Antibody Fv variants against a DUF3081 domain protein

The target is a DUF3081 domain-containing protein from Gammaproteobacteria. The site combines a largely hydrophobic helix face, neighboring strands, and two loops, one acidic and both bearing aromatic residues.

Target sequence: MSLSQHLFVFNHVLSKGKKHDDKYHLDGLTAWHDIDGYTCYLGYRDLVMTLMFHGRFSYEYQDRIVYNDFNSLVMGIFRRLSSNSIVG

Starting Fv: VH: QVQLVESGPGLVQPSQSLSITCTVSGFTSDFTLDHWVRQSPGKGLEWLGVIILTVIRAYNAAFISRLSITKDNSKSQVFFKMNSLQPNDTAVYYCDRRDFLSADLHYWGQGTLVTVSA VL: DVLMTQSPLSLPVSLGDQASISCRSSQTLLSSSGYNNLEWYLQKPGQSPKLLIYKISNRFYGVPDRFSGSGSGTDFTLKISRVEAEDLGVYYCFQTLGNARTFGGGTKLEIK

Folding the sequences together gives this model.
């Protein structure tokens, strides 16, 4: 699961999600960002993925089951929305 | 081979609106930061605003009431609109683009002069 | 807004000299997430600005290693170890903290 695929899903939730308390909600995911726009967040239950401008990402979670479910959900959304084949 | 080209009106009457289109060629990522910067004749650089990814926007506080930045990735274009121009808005206006993921990708347009008549 | 103060305003040099340009911010440029929000740009006469240094000290792709950035918090320095003719122009620091981005006033590097 690449960083660009997470960023694609983040951007989708931010663009199409419903806004509540300065966060955007769609398909069990939450998306928000810092005021500078360099630090972006993708949330699922108690898991928070941090996506930073020019490179770093990290996860904060308690349960590996939640982490596995998050990755499956993000990949599922990416596949549904992407009409592109892997072959360019 | 990446190029950014600003297209603007050249001359604007006082109190009218300015629209500039930044057309990007040779750039393949949709995950970008697109800044607008201006430079008055003989003066330094002034940051005006940015659009990050698709919908995240930030503006210089002095311009926030009259400035709008949008983009259309399907056309590879970034749009700058500023209302209520006055003669002190005469400047060269630049767009610049940088990639969100790769630190090696940062490009400026050559700029377009906008003159607001007195 | 974060105020950026550059010094000197003009820096006359001979080719081959070391040059040092200072930038000071009105508040720390380290974000709460640990990002270093300081960049350096060069604008040569008649050209668009070009990025030299990002994150205080990282050289942008293609920038010669005679350029180095340093500093922390509120005090930042750009150094050029041996000035060449292609280095002449106006240098700007730029802060990206928060949603209010600011250029410094510029430092003109010119021949003595």
């Amino acid at each position: 699961m690449s960083l660009s695929q997470h960023l694609f899903v983040f951007n989708h939730v931010l663009s199409k999600g419903k806004k509540h308390d300065d966060k955007y909600h769609l398909d069990g995911l939450t998306a928000w960002h810092d005021i500078d726009g360099y630090t972006c967040y993708l949330g699922y239950r108690d898991l928070v993925m941090t996506l930073m401008f020019h490179g770093r990402f990290s996860y904060e979670y308690q349960d590996r089951i939640v982490y596995n479910d998050f990755n499956s959900l993000v990949m599922g959304i990416f596949r549904r929305l992407s009409s592109n084949s892997i072959v360019g | 081979q990446v190029q950014l080209v600003e297209s603007g009106p050249g001359l604007v009457q006082p109190s009218q609106s300015l629209s500039i289109t930044c057309t990007v060629s040779g750039f393949t990522s949709d995950f970008t930061l697109d800044h607008w910067v201006r430079q008055s004749p003989g003066k330094g650089l002034e940051w005006l605003g940015v659009i990050i990814l698709t919908v995240i926007r930030a503006y210089n506080a002095a311009f926030i009431s009259r400035l709008s930045i949008t983009k259309d990735n399907s056309k590879s274009q970034v749009f700058f609109k500023m209302n209520s121009l006055q003669p002190n808005d005469t400047a060269v206006y630049y767009c610049d683009r940088r990639d969100f993921l790769s630190a090696d990708l940062h490009y400026w347009g050559q700029g377009t002069l906008v003159t607001v008549s007195a | 807004d974060v105020l950026m103060t550059q010094s000197p305003l003009s820096l006359p040099v001979s080719l081959g000299d070391q040059a040092s340009i200072s930038c000071r911010s009105s508040q720390t440029l380290l974000s709460s997430s640990g990002y270093n929000n300081l960049e350096w740009y060069l604008q040569k006469p008649g050209q668009s600005p070009k990025l030299l240094i990002y994150k205080i000290s990282n050289r942008f792709y293609g920038v010669p290693d005679r350029f180095s950035g340093s500093g922390s918090g509120t005090d930042f320095t750009l150094k050029i170890s041996r000035v060449e003719a292609e280095d002449l122009g106006v240098y700007y620091c730029f802060q990206t903290l928060g949603n209010a981005r600011t250029f410094g006033g510029g430092t003109k590097l010119e021949i003595k």

Numbering runs sequentially along each chain. Binder residues always carry VH or VL, and residues without a chain label belong to the target. All structures and binding effects here are computed, not measured. Each variant is built on the parent, the best design up to that point.

1. The variant combines VH F31W and VH I52F. In the parent, VH F31 rests on L7 and F8 of the target helix, and VH I52 on G37. The prediction is about level, so neither change is kept. The tryptophan adds S4 and the phenylalanine stays on G37, while Y38 gains VH H35 as a partner but loses VL Y35 and VL T96. The larger rings seem to trade contacts without net benefit.

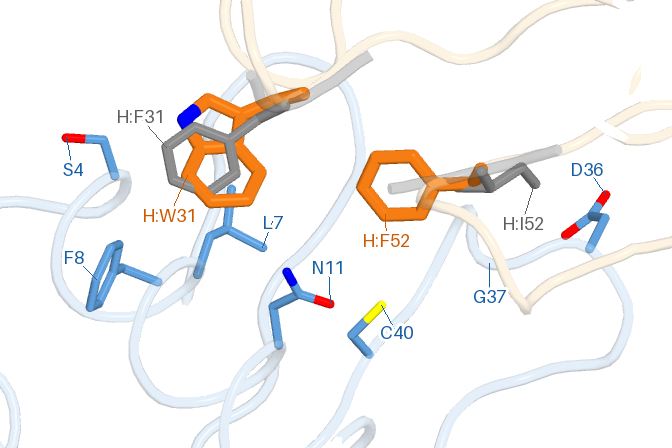
VH F31W and VH I52F near target S4, L7, F8 and G37, with old side chains gray, new ones orange and target residues blue. Each close-up shows one of several predicted models, with close polar atoms joined by dashes; the text goes by what most predictions agree on, which may be fewer bonds.

2. VL N37F replaces an asparagine that only grazes Y38. The variant comes out ahead in the prediction and becomes the parent. The new ring lies against both Y38 and F53. Covering this aromatic pair probably outweighs the accompanying losses: VL Y35 leaves those same residues, and VL S33 gives up its hydrogen bond to T39.

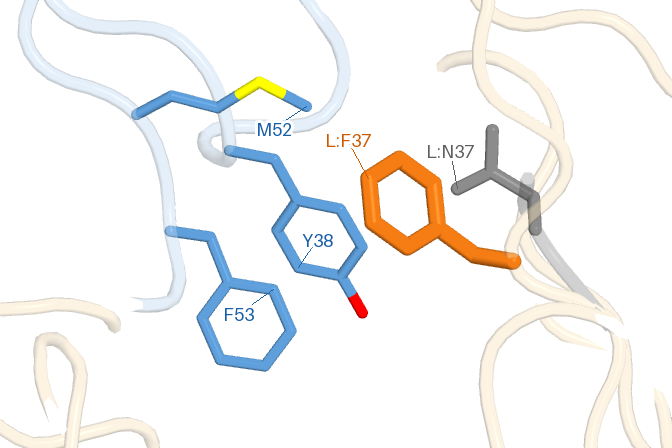
VL N37F beside target Y38, M52 and F53.

3. VH I56T is paired with VL G98R. The isoleucine nestles among F10, L14 and H33, while the glycine hardly reaches I35 and D36. By the model, this variant is far less likely to bind, and it is dropped. The threonine hydrogen-bonds to H33 but leaves F10 and L14, and the arginine merely brushes D36. Lost hydrophobic contact is a plausible cause, though either change could contribute.

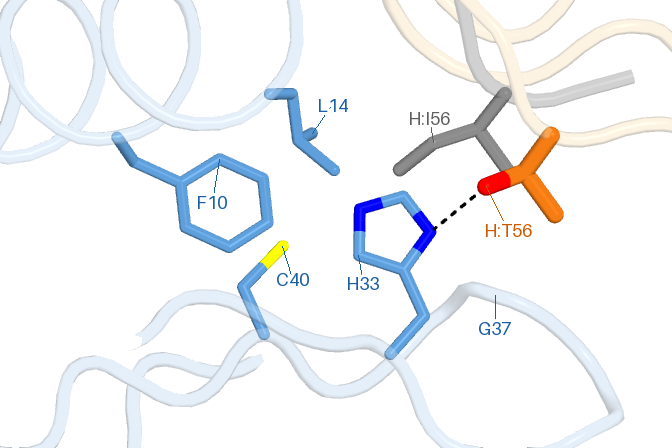
VH I56T with target F10, L14 and H33.

4. VH I56R and VL G98S alter the same isoleucine on F10, L14 and H33 and the same glycine near I35 and D36. The pair falls far behind in the prediction and is discarded. The arginine keeps H33 and hydrogen-bonds to the I35 backbone but abandons the helix, and VH T54 loses its bond to N11. A new polar contact appears to be poor compensation for nonpolar packing here.

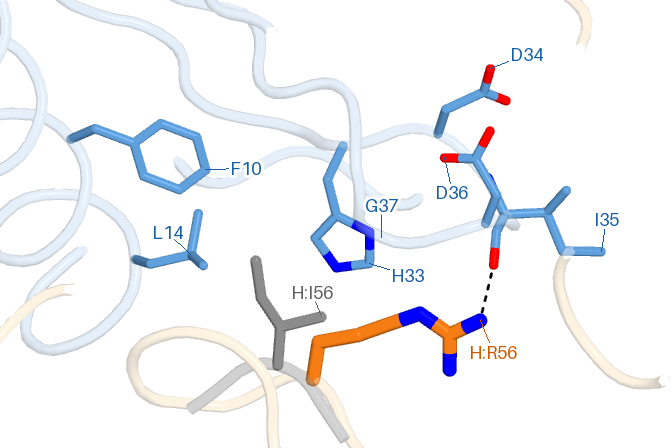
VH I56R with target F10, L14, H33 and I35.

5. VH R98T replaces an arginine lying against F53, and VL S32H a serine hydrogen-bonded to D34. Modelled binding is essentially unchanged, and the parent stays. The threonine scarcely reaches F53 and the histidine finds no stable partner, suggesting that neither original contact is critical.

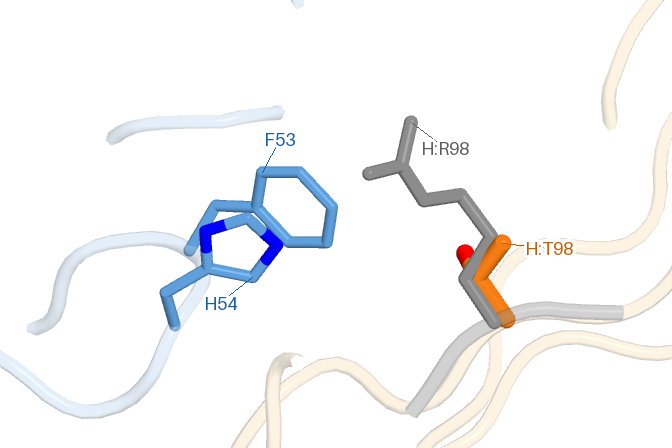
VH R98T near target F53 and H54.

6. VH L53V shortens a leucine seated on L7 and F10. The model makes this variant far less likely to bind, so the leucine remains. The valine touches N11 instead, and VH F31 slips off S4. This single change shows that the position matters, probably because valine cannot reach the hydrophobic part of the helix.

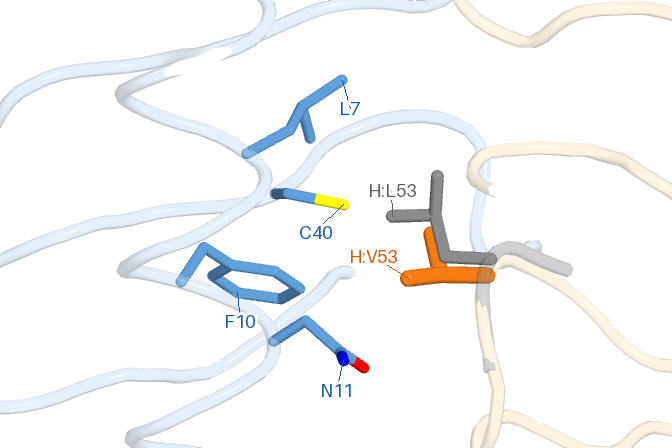
VH L53V with target L7, F10 and N11.

7. VH I56Q and VL S32K replace the isoleucine on F10, L14 and H33 and the serine bonded to D34. The prediction puts the variant well behind the parent, by a large margin, and it is set aside. The glutamine hydrogen-bonds to H33 but loses F10 and L14, and the lysine makes no lasting contact. Since variant 5 tolerates losing the D34 bond, VH I56Q is the likelier cause.

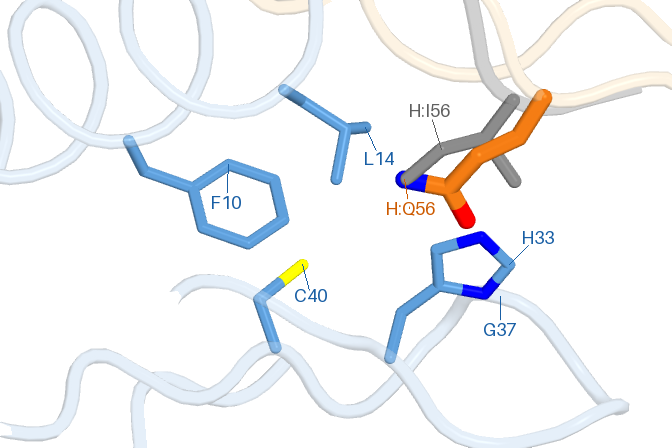
VH I56Q beside target F10, L14 and H33.

8. VH L33V trims a leucine touching Y38 and F53, while VL S31N lengthens a serine that just reaches D36. The result is more likely to bind, by the model, and both changes carry forward. The valine retains both aromatic partners, and the asparagine hydrogen-bonds to D36. VL Y35 also picks up G55 and a bond to the R56 backbone. These additions may explain the gain, but neither change is tested alone.

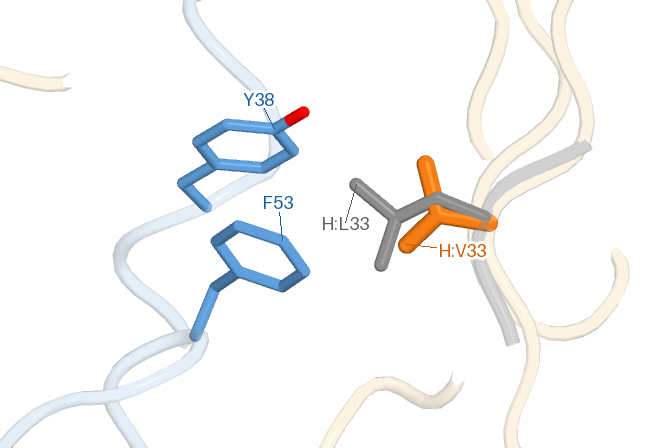
VH L33V with target Y38 and F53.

9. VH F31L comes with VH A58L. The phenylalanine covers S4, L7 and F8, and the alanine has no regular target partner. This variant moves ahead in the prediction and is the new parent. VH L31 holds the same helix residues, VH L58 reaches D36, and VH L53 and VH T54 settle against N11, although VH I56 leaves F10. Added reach and a closer fit around N11 may both help; the two changes cannot be credited separately.

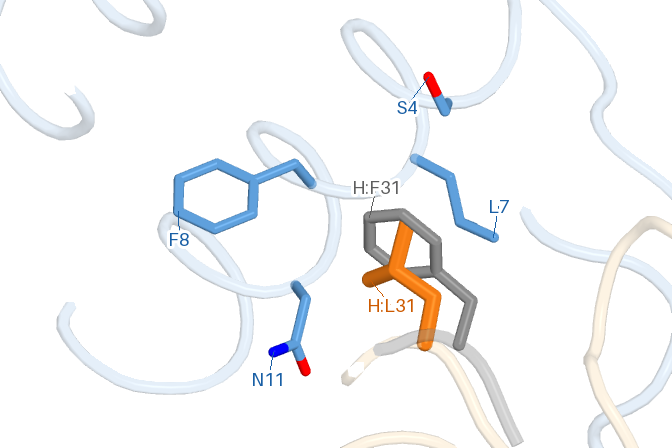
VH F31L against target S4, L7, F8 and N11.

10. VH A103P and VL S33H change residues resting on H54 and M52, respectively. The variant is about as likely to bind as the parent, by the model, and is not adopted. Both contacts survive, and the histidine adds T39 and a hydrogen bond to Y41. Loss of the bond between VL N31 and D36 may cancel that gain.

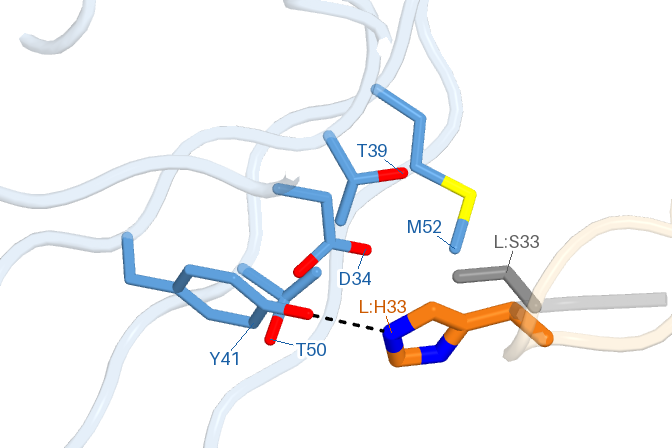
VL S33H with target T39, Y41 and M52.

11. VL F37R exchanges the ring that now contacts Y38, F53 and H54 for a charged side chain. The prediction hardly moves, and phenylalanine is retained. The arginine still lies on Y38 and forms a salt bridge with D36, which plausibly offsets the lost ring contacts. Both residues pack against Y38 in a way the starting asparagine does not.

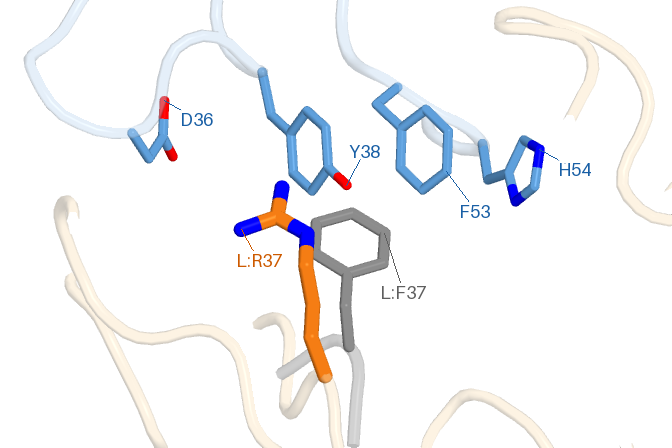
VL F37R among target D36, Y38, F53 and H54.

12. VH L53H and VH I56W replace the leucine on L7, F10 and N11 and the isoleucine on L14 and H33. The variant comes out behind in the prediction and is dropped. The histidine keeps the leucine's partners, while the tryptophan hydrogen-bonds to H33 and trades L14 for G37 and C40. Added polarity against the helix, the loss of L14, or the departure of VH V33 and VH I52 from Y38 could each be responsible.

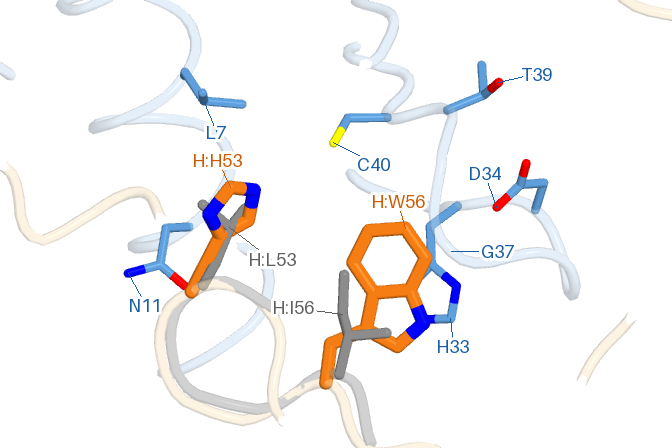
VH L53H and VH I56W with target L7, N11, H33, G37 and C40.

13. VL Y35M alters a tyrosine on M52 and R56, and VL Y54T a framework tyrosine on H54. Predicted binding is about even, leaving the parent in place. The methionine keeps only M52 and the threonine has no settled contact. VL K55 also moves away from the similarly charged R56, so either these tyrosines contribute little or reduced repulsion balances their loss.

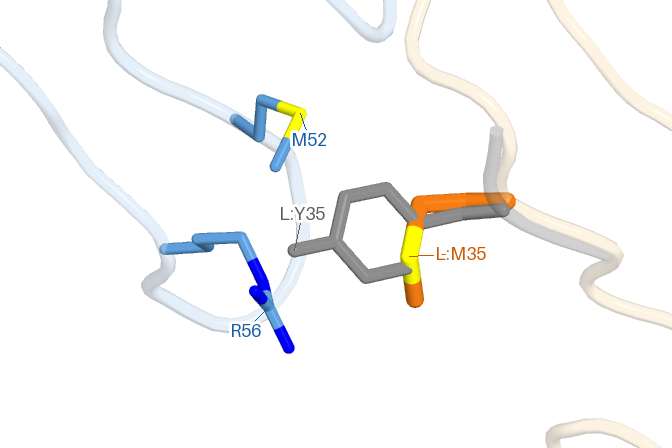
VL Y35M beside target M52 and R56.

14. VL N31Q extends the amide that hydrogen-bonds to D36. The variant draws level in the prediction and is not kept. The glutamine only skims D36, which suggests that this bond is dispensable in the current parent and cautions against crediting it alone for variant 8.

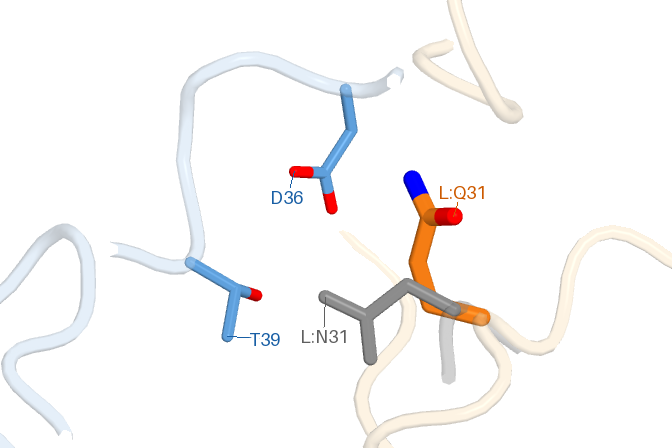
VL N31Q near target D36 and T39.

15. VH T54D replaces a threonine hydrogen-bonded to N11 and S15, and VL N99S an asparagine against I35. The model finds little difference, so the parent continues. The aspartate preserves the backbone and side-chain bonds to N11 but loses S15, and the serine still meets I35. Keeping N11 and I35 is apparently enough.

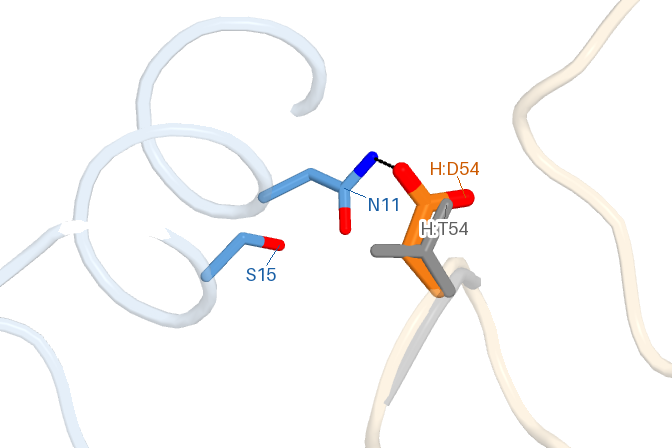
VH T54D with target N11 and S15.

16. VH L53W accompanies VH T54D, changing the leucine on L7, F10 and N11 and the threonine bonded to N11 and S15. This combination is far less likely to bind, by the model, and is rejected. The tryptophan keeps the leucine's partners and adds C40, and the aspartate holds N11, but VH L101 loses its backbone bond to G55, VL Y35 leaves R56 and VL Y54 leaves H54. Because variant 15 tolerates the aspartate, the likelier problem is a bulky indole shifting the interface, despite new hydrogen bonds to H54.

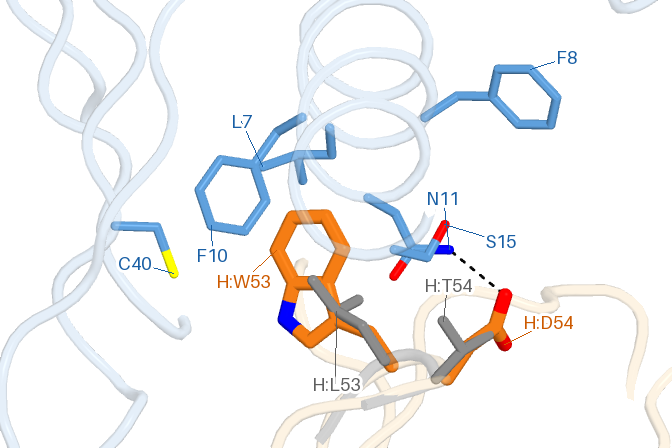
VH L53W and VH T54D with target L7, F10, N11, S15 and C40.

17. VH L101A cuts back a leucine that covers L3, S4 and L7 and shares a backbone hydrogen bond with G55. The prediction stays roughly level, and the change is not carried on. The alanine loses all of these and just brushes H54, while the backbones of VH D99 and VH S102 gain bonds to H54. The loop may compensate by rearranging, but the contacts do not fully explain the tolerance.

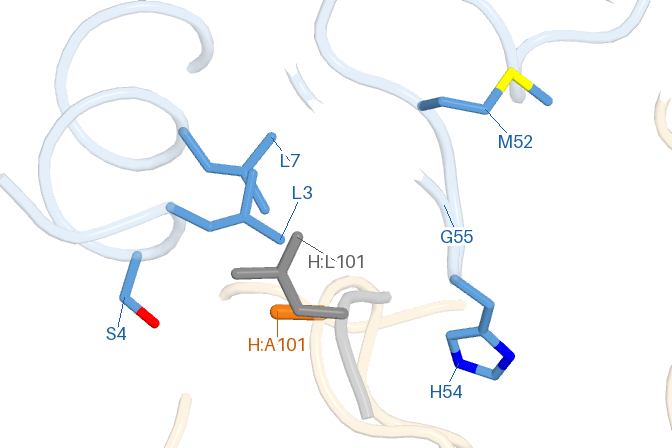
VH L101A near target L3, S4, L7, H54 and G55.

18. VH I52T and VL N99M replace an isoleucine on G37 and Y38 and the asparagine on I35. The variant lands far behind in the prediction, and the parent stands. The methionine keeps I35, but the threonine leaves Y38 and hardly meets G37, and binder packing on F8 and N11 thins. Lost hydrophobic bulk at VH 52 is a likely cause, consistent with phenylalanine being tolerated in variant 1, though the methionine may contribute.

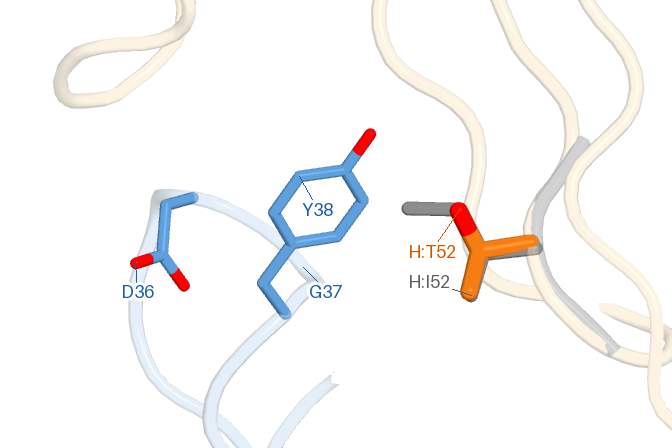
VH I52T beside target D36, G37 and Y38.

The best design is variant 9, which carries VH F31L, VH L33V, VH A58L, VL S31N and VL N37F. It comes out far ahead of the starting Fv in the prediction, and its interface is modelled with confidence.

Final Fv: VH: QVQLVESGPGLVQPSQSLSITCTVSGFTSDLTVDHWVRQSPGKGLEWLGVIILTVIRLYNAAFISRLSITKDNSKSQVFFKMNSLQPNDTAVYYCDRRDFLSADLHYWGQGTLVTVSA VL: DVLMTQSPLSLPVSLGDQASISCRSSQTLLNSSGYNFLEWYLQKPGQSPKLLIYKISNRFYGVPDRFSGSGSGTDFTLKISRVEAEDLGVYYCFQTLGNARTFGGGTKLEIK

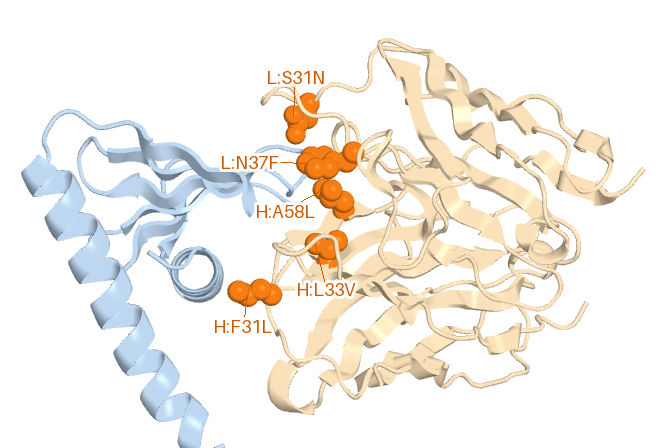
The final complex, with the target pale blue, the binder pale orange and side chains that differ from the start as orange spheres.

The predictions favor a binder with well-fitted hydrophobic side chains in the second VH binding loop: VH I52 on G37 and Y38, VH L53 on L7 and F10, and VH I56 on L14 and H33. The evidence is most direct for leucine at VH 53, since the other two positions change only in pairs. They also favor a side chain at VL 37 long enough to lie on Y38, either phenylalanine, which adds F53, or arginine, which adds D36.

Around this core, the favored design has aliphatic residues at VH 31, VH 33 and VH 58, and a hydrogen-bonding partner for N11 at VH 54, where threonine or aspartate serves. VH F100 spans L7, Y38, C40, M52 and F53 and bonds to the H54 backbone; it looks central but is never varied. VH 98, VH 101, VH 103, VL 31, VL 33, VL 35 and VL 54 each accept a substitution with little predicted effect.

The predictions argue against shorter, more polar or much bulkier residues at VH 53, against a small polar residue at VH 52, and against exchanging the L14 contact at VH 56 for a hydrogen bond. On this target, extra contacts are not expected to help when they cost the hydrophobic fit against the helix and Y38.